Interviewer: The target is a stress-response A/B barrel domain-containing protein from Atheliaceae.

Target sequence: MAIVHALIVKGKAEAIANPDLFASKVIAGFATVDIVKSVRAGYSINGAEQHKGYNFTLLLEFEDEAALKTYLEAPELKAKKAEFLDPLVEDIIIIDFKY

Starting minibinder: MSEKRRRLLEQLLSAIQNVAKDQSKANKRRVYELAVPLLNVFEEERVSPERLGKLDEVNRIMADNVEHFTKGHLDRLIELVRELLN

Computed backbone of the complex, before any changes:
Amino acid sequence: MAIVHALIVKGKAEAIANPDLFASKVIAGFATVDIVKSVRAGYSINGAEQHKGYNFTLLLEFEDEAALKTYLEAPELKAKKAEFLDPLVEDIIIIDFKY
Amino acid sequence: MSEKRRRLLEQLLSAIQNVAKDQSKANKRRVYELAVPLLNVFEEERVSPERLGKLDEVNRIMADNVEHFTKGHLDRLIELVRELLN
């Protein structure tokens, strides 16, 4: 059983000059969190009529719900969001699911 | 290449080689901690798209959900970083 913490991000229009570089920085920044099994992120390849401006997605995988809870309570989470996401973020939809 | 970029790449190579010897959380964390500084330096120095693609591949291999890197993963990581050092 695995838990996915998905952040579906509405990015600011004037975002980065190099979106692939920025996605790589987000991946690298969140990969340093000990309890995260994997980090994947990227910009949409589809149009705004489908994604409605939510054009960037970050996926964090955890072993179980306890690991997710530990992560959500971690002080470093706030710092990671501030450094890597907040500069681009207009809005975030969070969906947690298991598979 | 700048001395800063070379030093960080040499640290990255050494950190990956330490993971190859012992895949402890501490050794893996050292590799992850070098990724953002290197990406910042590559951006600041306007490193070629070809070399940036190699660094991106390194970072994506490291970030995929591997509790254990195979020999193939580690060999590829070492190859990429050595290419970036040339």
């Amino acid at each position: 059983m695995a838990i996915v913490h998905a952040l579906i991000v509405k990015g600011k229009a004037e975002a980065i000059a190099n979106p692939d570089l920025f996605a790589s920085k987000v991946i690298a920044g969140f990969a340093t969190v000990d309890i995260v099994k994997s980090v994947r992120a990227g910009y949409s390849i589809n149009g705004a009529e489908q994604h409605k401006g939510y054009n960037f997605t970050l996926l964090l995988e955890f072993e179980d719900e306890a690991a997710l809870k530990t992560y959500l309570e971690a002080p470093e989470l706030k710092a990671k969001k501030a450094e890597f996401l907040d500069p681009l973020v207009e809005d975030i939809i969070i969906i947690d699911f298991k598979y | 290449m700048s001395e800063k970029r070379r030093r960080l790449l040499e640290q990255l190579l050494s950190a990956i080689q330490n993971v190859a010897k012992d895949q402890s959380k501490a050794n893996k964390r050292r590799v992850y901690e070098l990724a953002v500084p290197l990406l910042n330096v590559f951006e600041e120095e306007r490193v070629s798209p070809e070399r940036l693609g190699k660094l991106d591949e390194v970072n994506r291999i490291m970030a995929d959900n591997v509790e254990h890197f195979t020999k193939g993963h580690l060999d590829r990581l070492i190859e990429l970083v050595r290419e970036l050092l040339n």

Designer: All structures and binding outcomes here are predicted rather than measured.

Interviewer: The starting binder is our template. What does A to K at position 63 do?

Designer: A63, in the binder's third helix, makes a backbone-to-backbone hydrogen bond with target V39. The candidate scores below the template. No reliable bound arrangement emerges, perhaps because lysine needs too much room where the backbones meet.

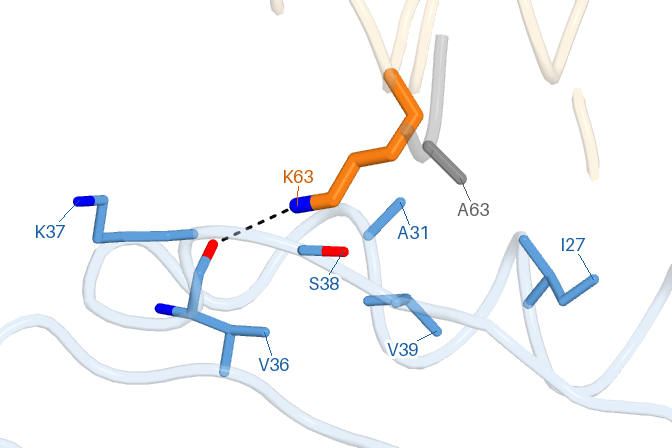
A to K at position 63, with the old side chain gray, the new one orange, and target I27, A31, V36, K37, S38 and V39 blue. The close-ups each come from a single predicted structure, whose polar contacts are dashed; the description keeps to bonds found in a majority of the models.

Interviewer: What about R to W at position 60?

Designer: Binder R60 grazes target A23, S24, I27 and A41. The edit is predicted to be deleterious. The binder's placement becomes uncertain; a bulky, rigid ring may not fit where flexible arginine does.

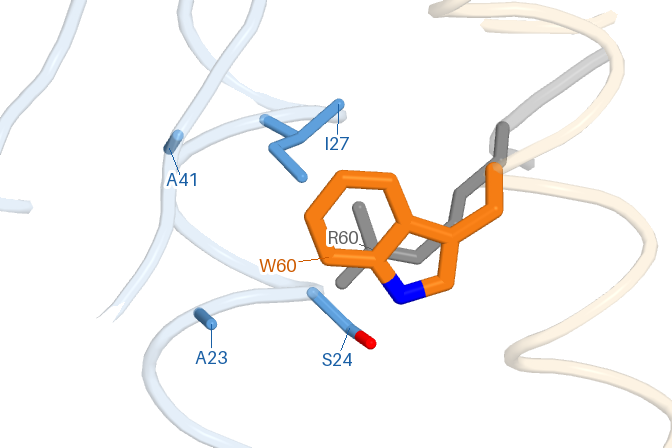
R to W at position 60, beside target A23, S24, I27 and A41.

Interviewer: And R to K at position 60?

Designer: This keeps the charge of that lightly touching arginine. The predicted effect is negative. Again the complex is uncertain, suggesting that charge alone cannot replace arginine's reach and hydrogen-bonding group.

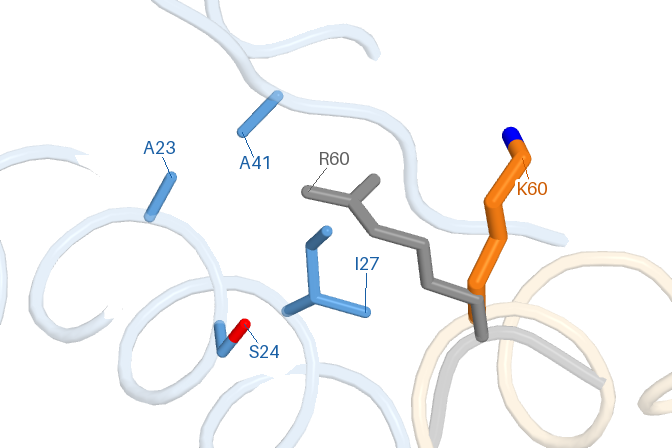
R to K at position 60, beside target A23, S24, I27 and A41.

Interviewer: How does Y to F at position 32 fare?

Designer: Y32, in the binder's second helix, rests against target A31 and T32. This candidate scores far above the template and replaces it. F32 keeps the A31 contact, and binder R60 gains a hydrogen bond to the backbone of target A41. Removing the hydroxyl probably suits this largely nonpolar spot.

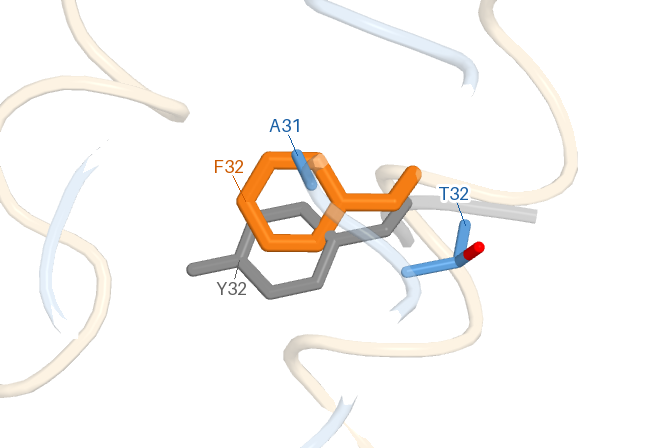
Y to F at position 32, beside target A31 and T32.

Interviewer: What happens with D to I at position 56?

Designer: Binder D56 touches and hydrogen-bonds to target S24. The modelled interaction gets much stronger, so the edit is carried forward. I56 lies against target D20 and S24, plausibly relieving repulsion between the aspartates. Binder K25 gains a hydrogen bond to target D34's backbone, while binder R29 and F32 settle against target T32 and A28, respectively. Some contacts go, including binder A63's backbone bond.

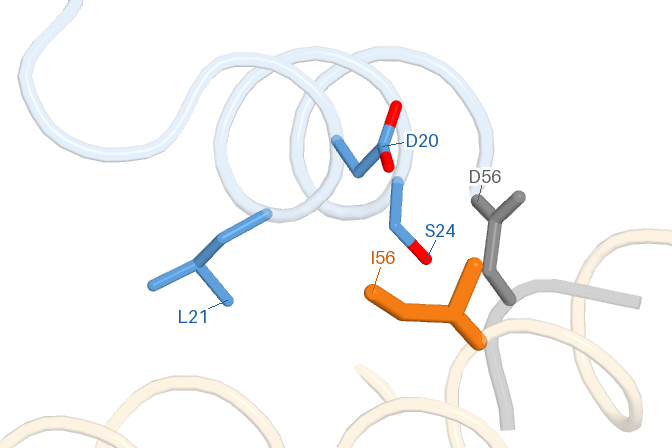
D to I at position 56, beside target D20, L21 and S24.

Interviewer: And A to V at position 63?

Designer: Binder A63 now only brushes target I27 and V39. The candidate is predicted to bind far worse. Valine presses against both, but binder R29, F32 and E33 lose packing contacts. The extra bulk may lever the second helix out of position.

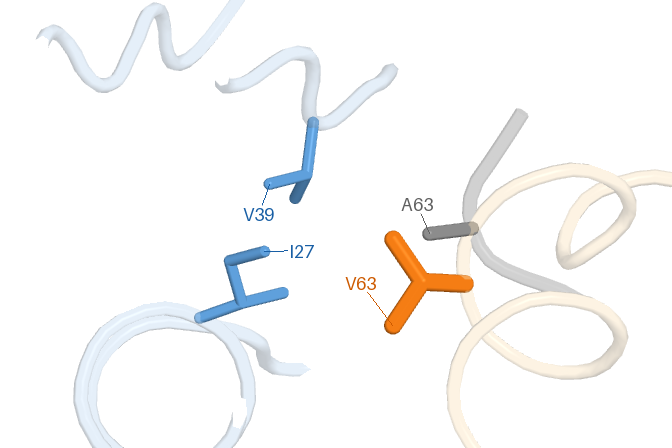
A to V at position 63, beside target I27 and V39.

Interviewer: What does F to K at position 32 do?

Designer: Binder F32 covers target A28 and A31. With lysine, the modelled interaction gets weaker. K32 only skims target A31 and T32, and nearby contacts disappear, although binder N65 gains others. A charged side chain seems a poor match for the alanines.

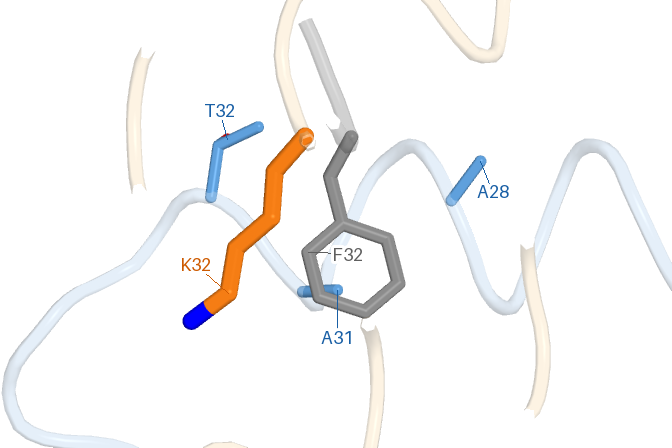
F to K at position 32, beside target A28, A31 and T32.

Interviewer: How about S to A at position 14?

Designer: S14, in the binder's first helix, has no lasting contact with the target. The edit is predicted to be neutral and is not kept. Alanine makes none either, which probably explains the result.

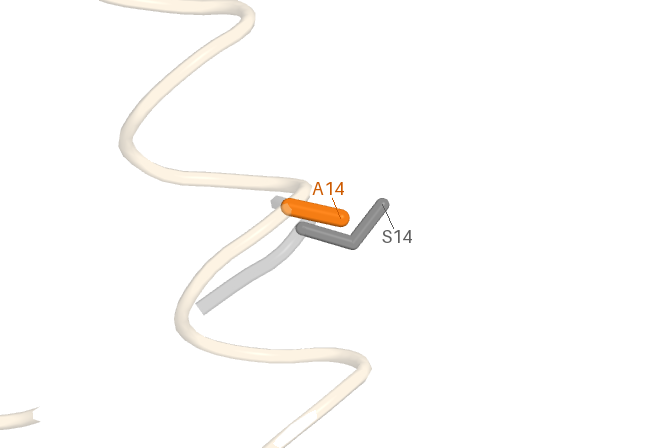
S to A at position 14, with no target residue near enough to draw.

Interviewer: And F to Y at position 32?

Designer: This returns the hydroxyl to the ring lying on target A28 and A31. The candidate scores below the template. Tyrosine contacts target A31 and V33; binder A63 regains its backbone bond, but binder K25 loses its bond to target D34. The hydroxyl appears to shift how the binder sits.

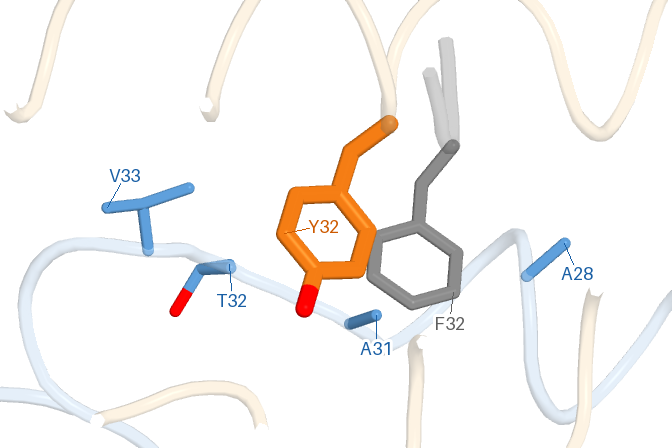
F to Y at position 32, beside target A28, A31, T32 and V33.

Interviewer: What comes of A to I at position 35?

Designer: Binder A35 hardly reaches target A28. The predicted effect is positive, and this becomes the template. I35 sits against A28, probably filling space that alanine leaves open. Binder N59's hydrogen bond with target S24 also moves to that residue's backbone.

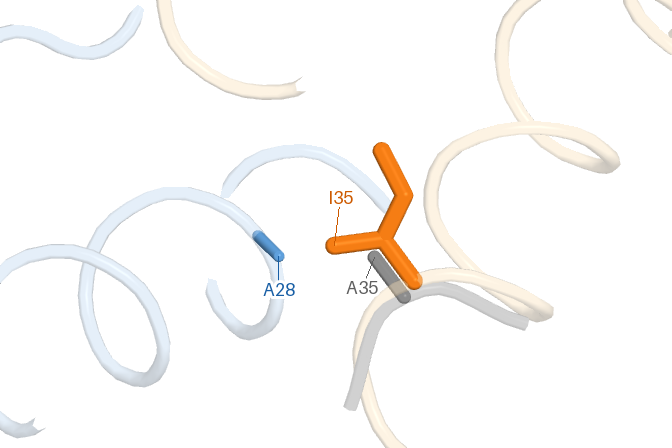
A to I at position 35, beside target A28.

Interviewer: What about R to E at position 29?

Designer: Binder R29 lies along target T32 and D34, forming a salt bridge with the latter. The edit is predicted to be strongly deleterious. Glutamate finds no stable contact, binder E33 leaves target T32, and binder R60 loses its bond to target A41. Repulsion from D34 is a likely cause.

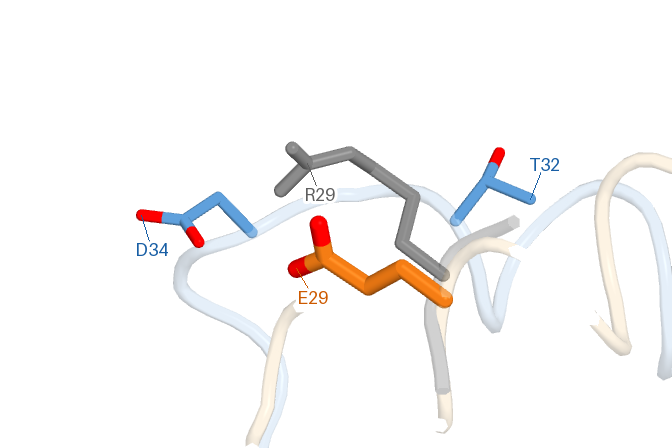
R to E at position 29, beside target T32 and D34.

Interviewer: And N to Y at position 40?

Designer: Binder N40 hydrogen-bonds to target K25. The candidate scores about level with the template, which stays. Tyrosine leans on target K25 and F84 and hydrogen-bonds to target E83, apparently an even trade.

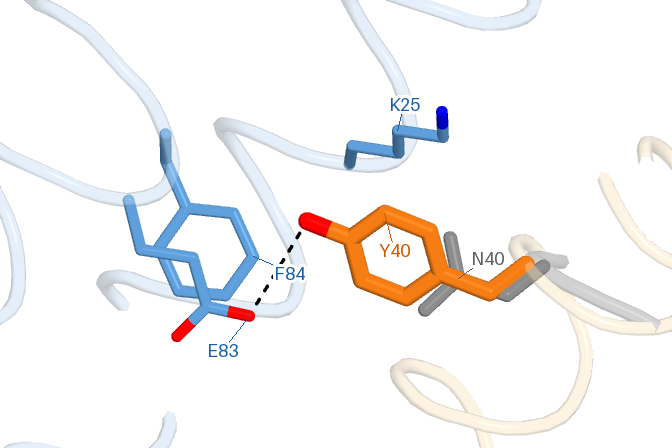
N to Y at position 40, beside target K25, E83 and F84.

Interviewer: How does E to L at position 43 compare?

Designer: Binder E43 touches target L21 and forms a salt bridge with target K25. The candidate is predicted to bind worse. Leucine retains only the L21 contact, so the charge pair probably matters.

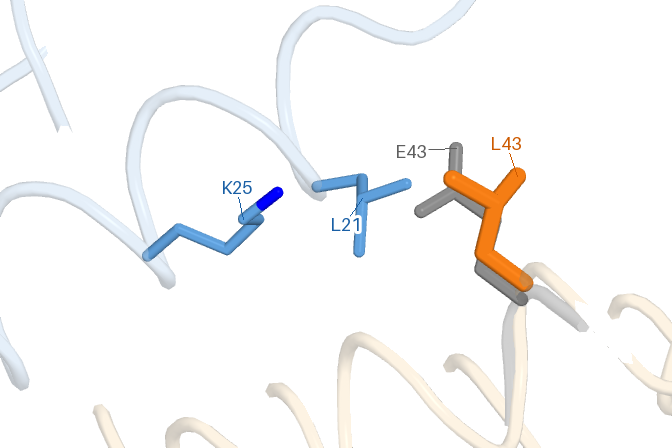
E to L at position 43, beside target L21 and K25.

Interviewer: What about R to V at position 29?

Designer: This removes the arginine that touches target T32 and pairs with target D34. The modelled interaction is essentially unchanged, and R29 stays. Valine still meets T32, suggesting that nonpolar packing can make up for the salt bridge.

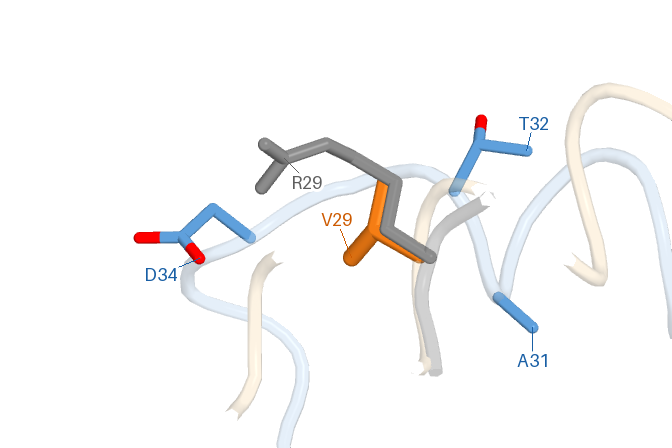
R to V at position 29, beside target A31, T32 and D34.

Interviewer: And F to I at position 32?

Designer: The template's ring spans target A28 and A31. This candidate scores far below it. Isoleucine contacts target A31 and T32 instead, and binder K25 loses its bond to target D34. Being hydrophobic seems insufficient here without the flat ring's reach.

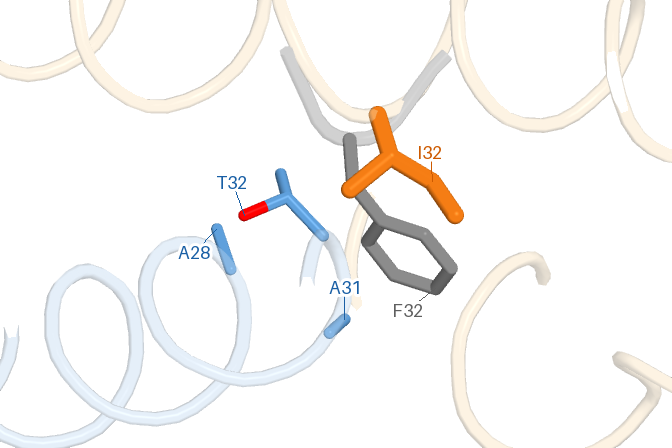
F to I at position 32, beside target A28, A31 and T32.

Interviewer: What does A to L at position 63 do?

Designer: Binder A63 makes glancing contact with target I27 and V39. The predicted effect is strongly negative. Leucine packs against both, but binder D64 loses its hydrogen bond and salt bridge to target R40. As with lysine and valine, the site appears too tight.

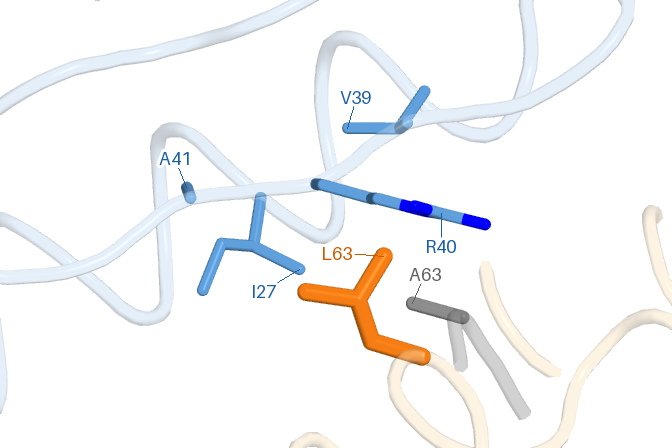
A to L at position 63, beside target I27, V39, R40 and A41.

Interviewer: How about L to F at position 39?

Designer: Binder L39 nestles among target L21, S24 and K25. The modelled interaction gets weaker. Phenylalanine touches the same residues, so the contacts do not explain the difference.

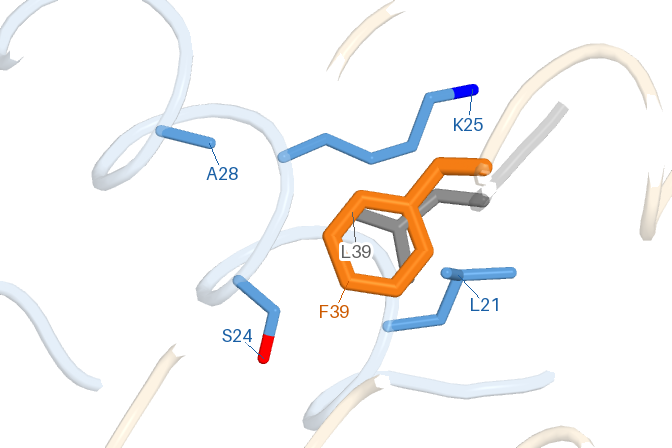
L to F at position 39, beside target L21, S24, K25 and A28.

Interviewer: And R to N at position 29?

Designer: Again the template's arginine contacts target T32 and D34. The edit is predicted to be deleterious. Asparagine touches T32 and hydrogen-bonds to its backbone, but the salt bridge goes, as do contacts from binder K25 and E33. It may offer neither arginine's charge pairing nor valine's nonpolar surface.

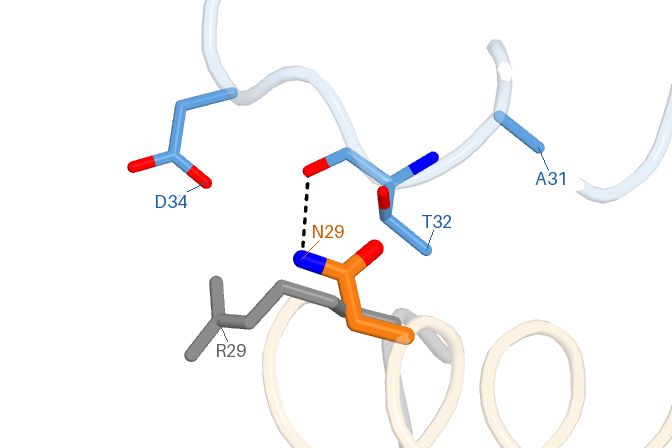
R to N at position 29, beside target A31, T32 and D34.

Interviewer: What happens with E to H at position 33?

Designer: Binder E33 rests on target T32. The predicted effect is neutral, so the template stands. Histidine makes the same contact, which suggests that negative charge is unnecessary here.

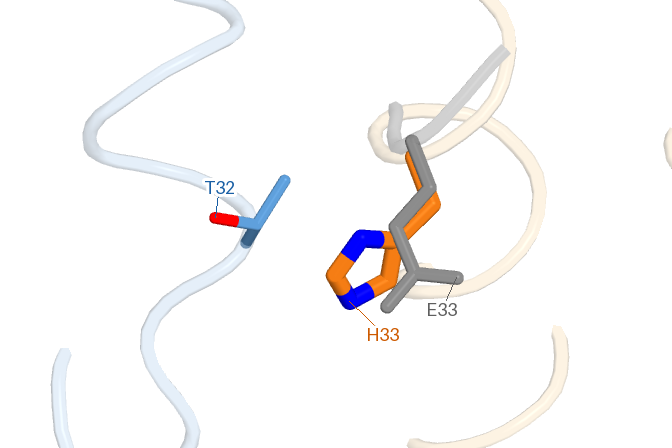
E to H at position 33, beside target T32.

Interviewer: Which candidate ranks highest overall?

Designer: The one combining Y to F at position 32, D to I at position 56 and A to I at position 35. It is predicted to bind far better than the start, with a confidently modelled interface.

Its sequence: MSEKRRRLLEQLLSAIQNVAKDQSKANKRRVFELIVPLLNVFEEERVSPERLGKLIEVNRIMADNVEHFTKGHLDRLIELVRELLN

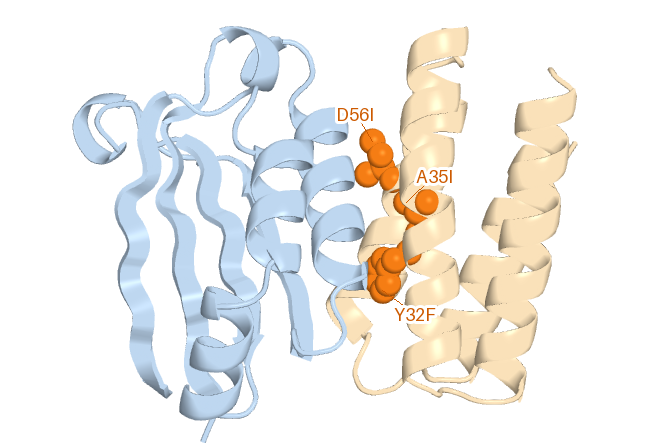
The final complex, with the target pale blue, the binder pale orange, and side chains that differ from the start as orange spheres.

Interviewer: What does this target want from a binder?

Designer: The predictions favor nonpolar side chains of suitable shape along the target helix running through D20, S24, A28 and A31: on the binder, phenylalanine at 32, isoleucine at 35 and 56, and leucine at 39. Around that core, they favor binder E43 paired with target K25, binder R60 reaching the backbone of target A41, and a small alanine at binder position 63, beside the target's strand. Arginine or valine serves at binder position 29, while positions 14, 33 and 40 tolerate the edits tried.

On the binder, the predictions argue against glutamate or asparagine at 29; tyrosine, lysine or isoleucine at 32; phenylalanine at 39; leucine at 43; aspartate at 56; tryptophan or lysine at 60; and added bulk at 63, even when it brings closer contact with the target.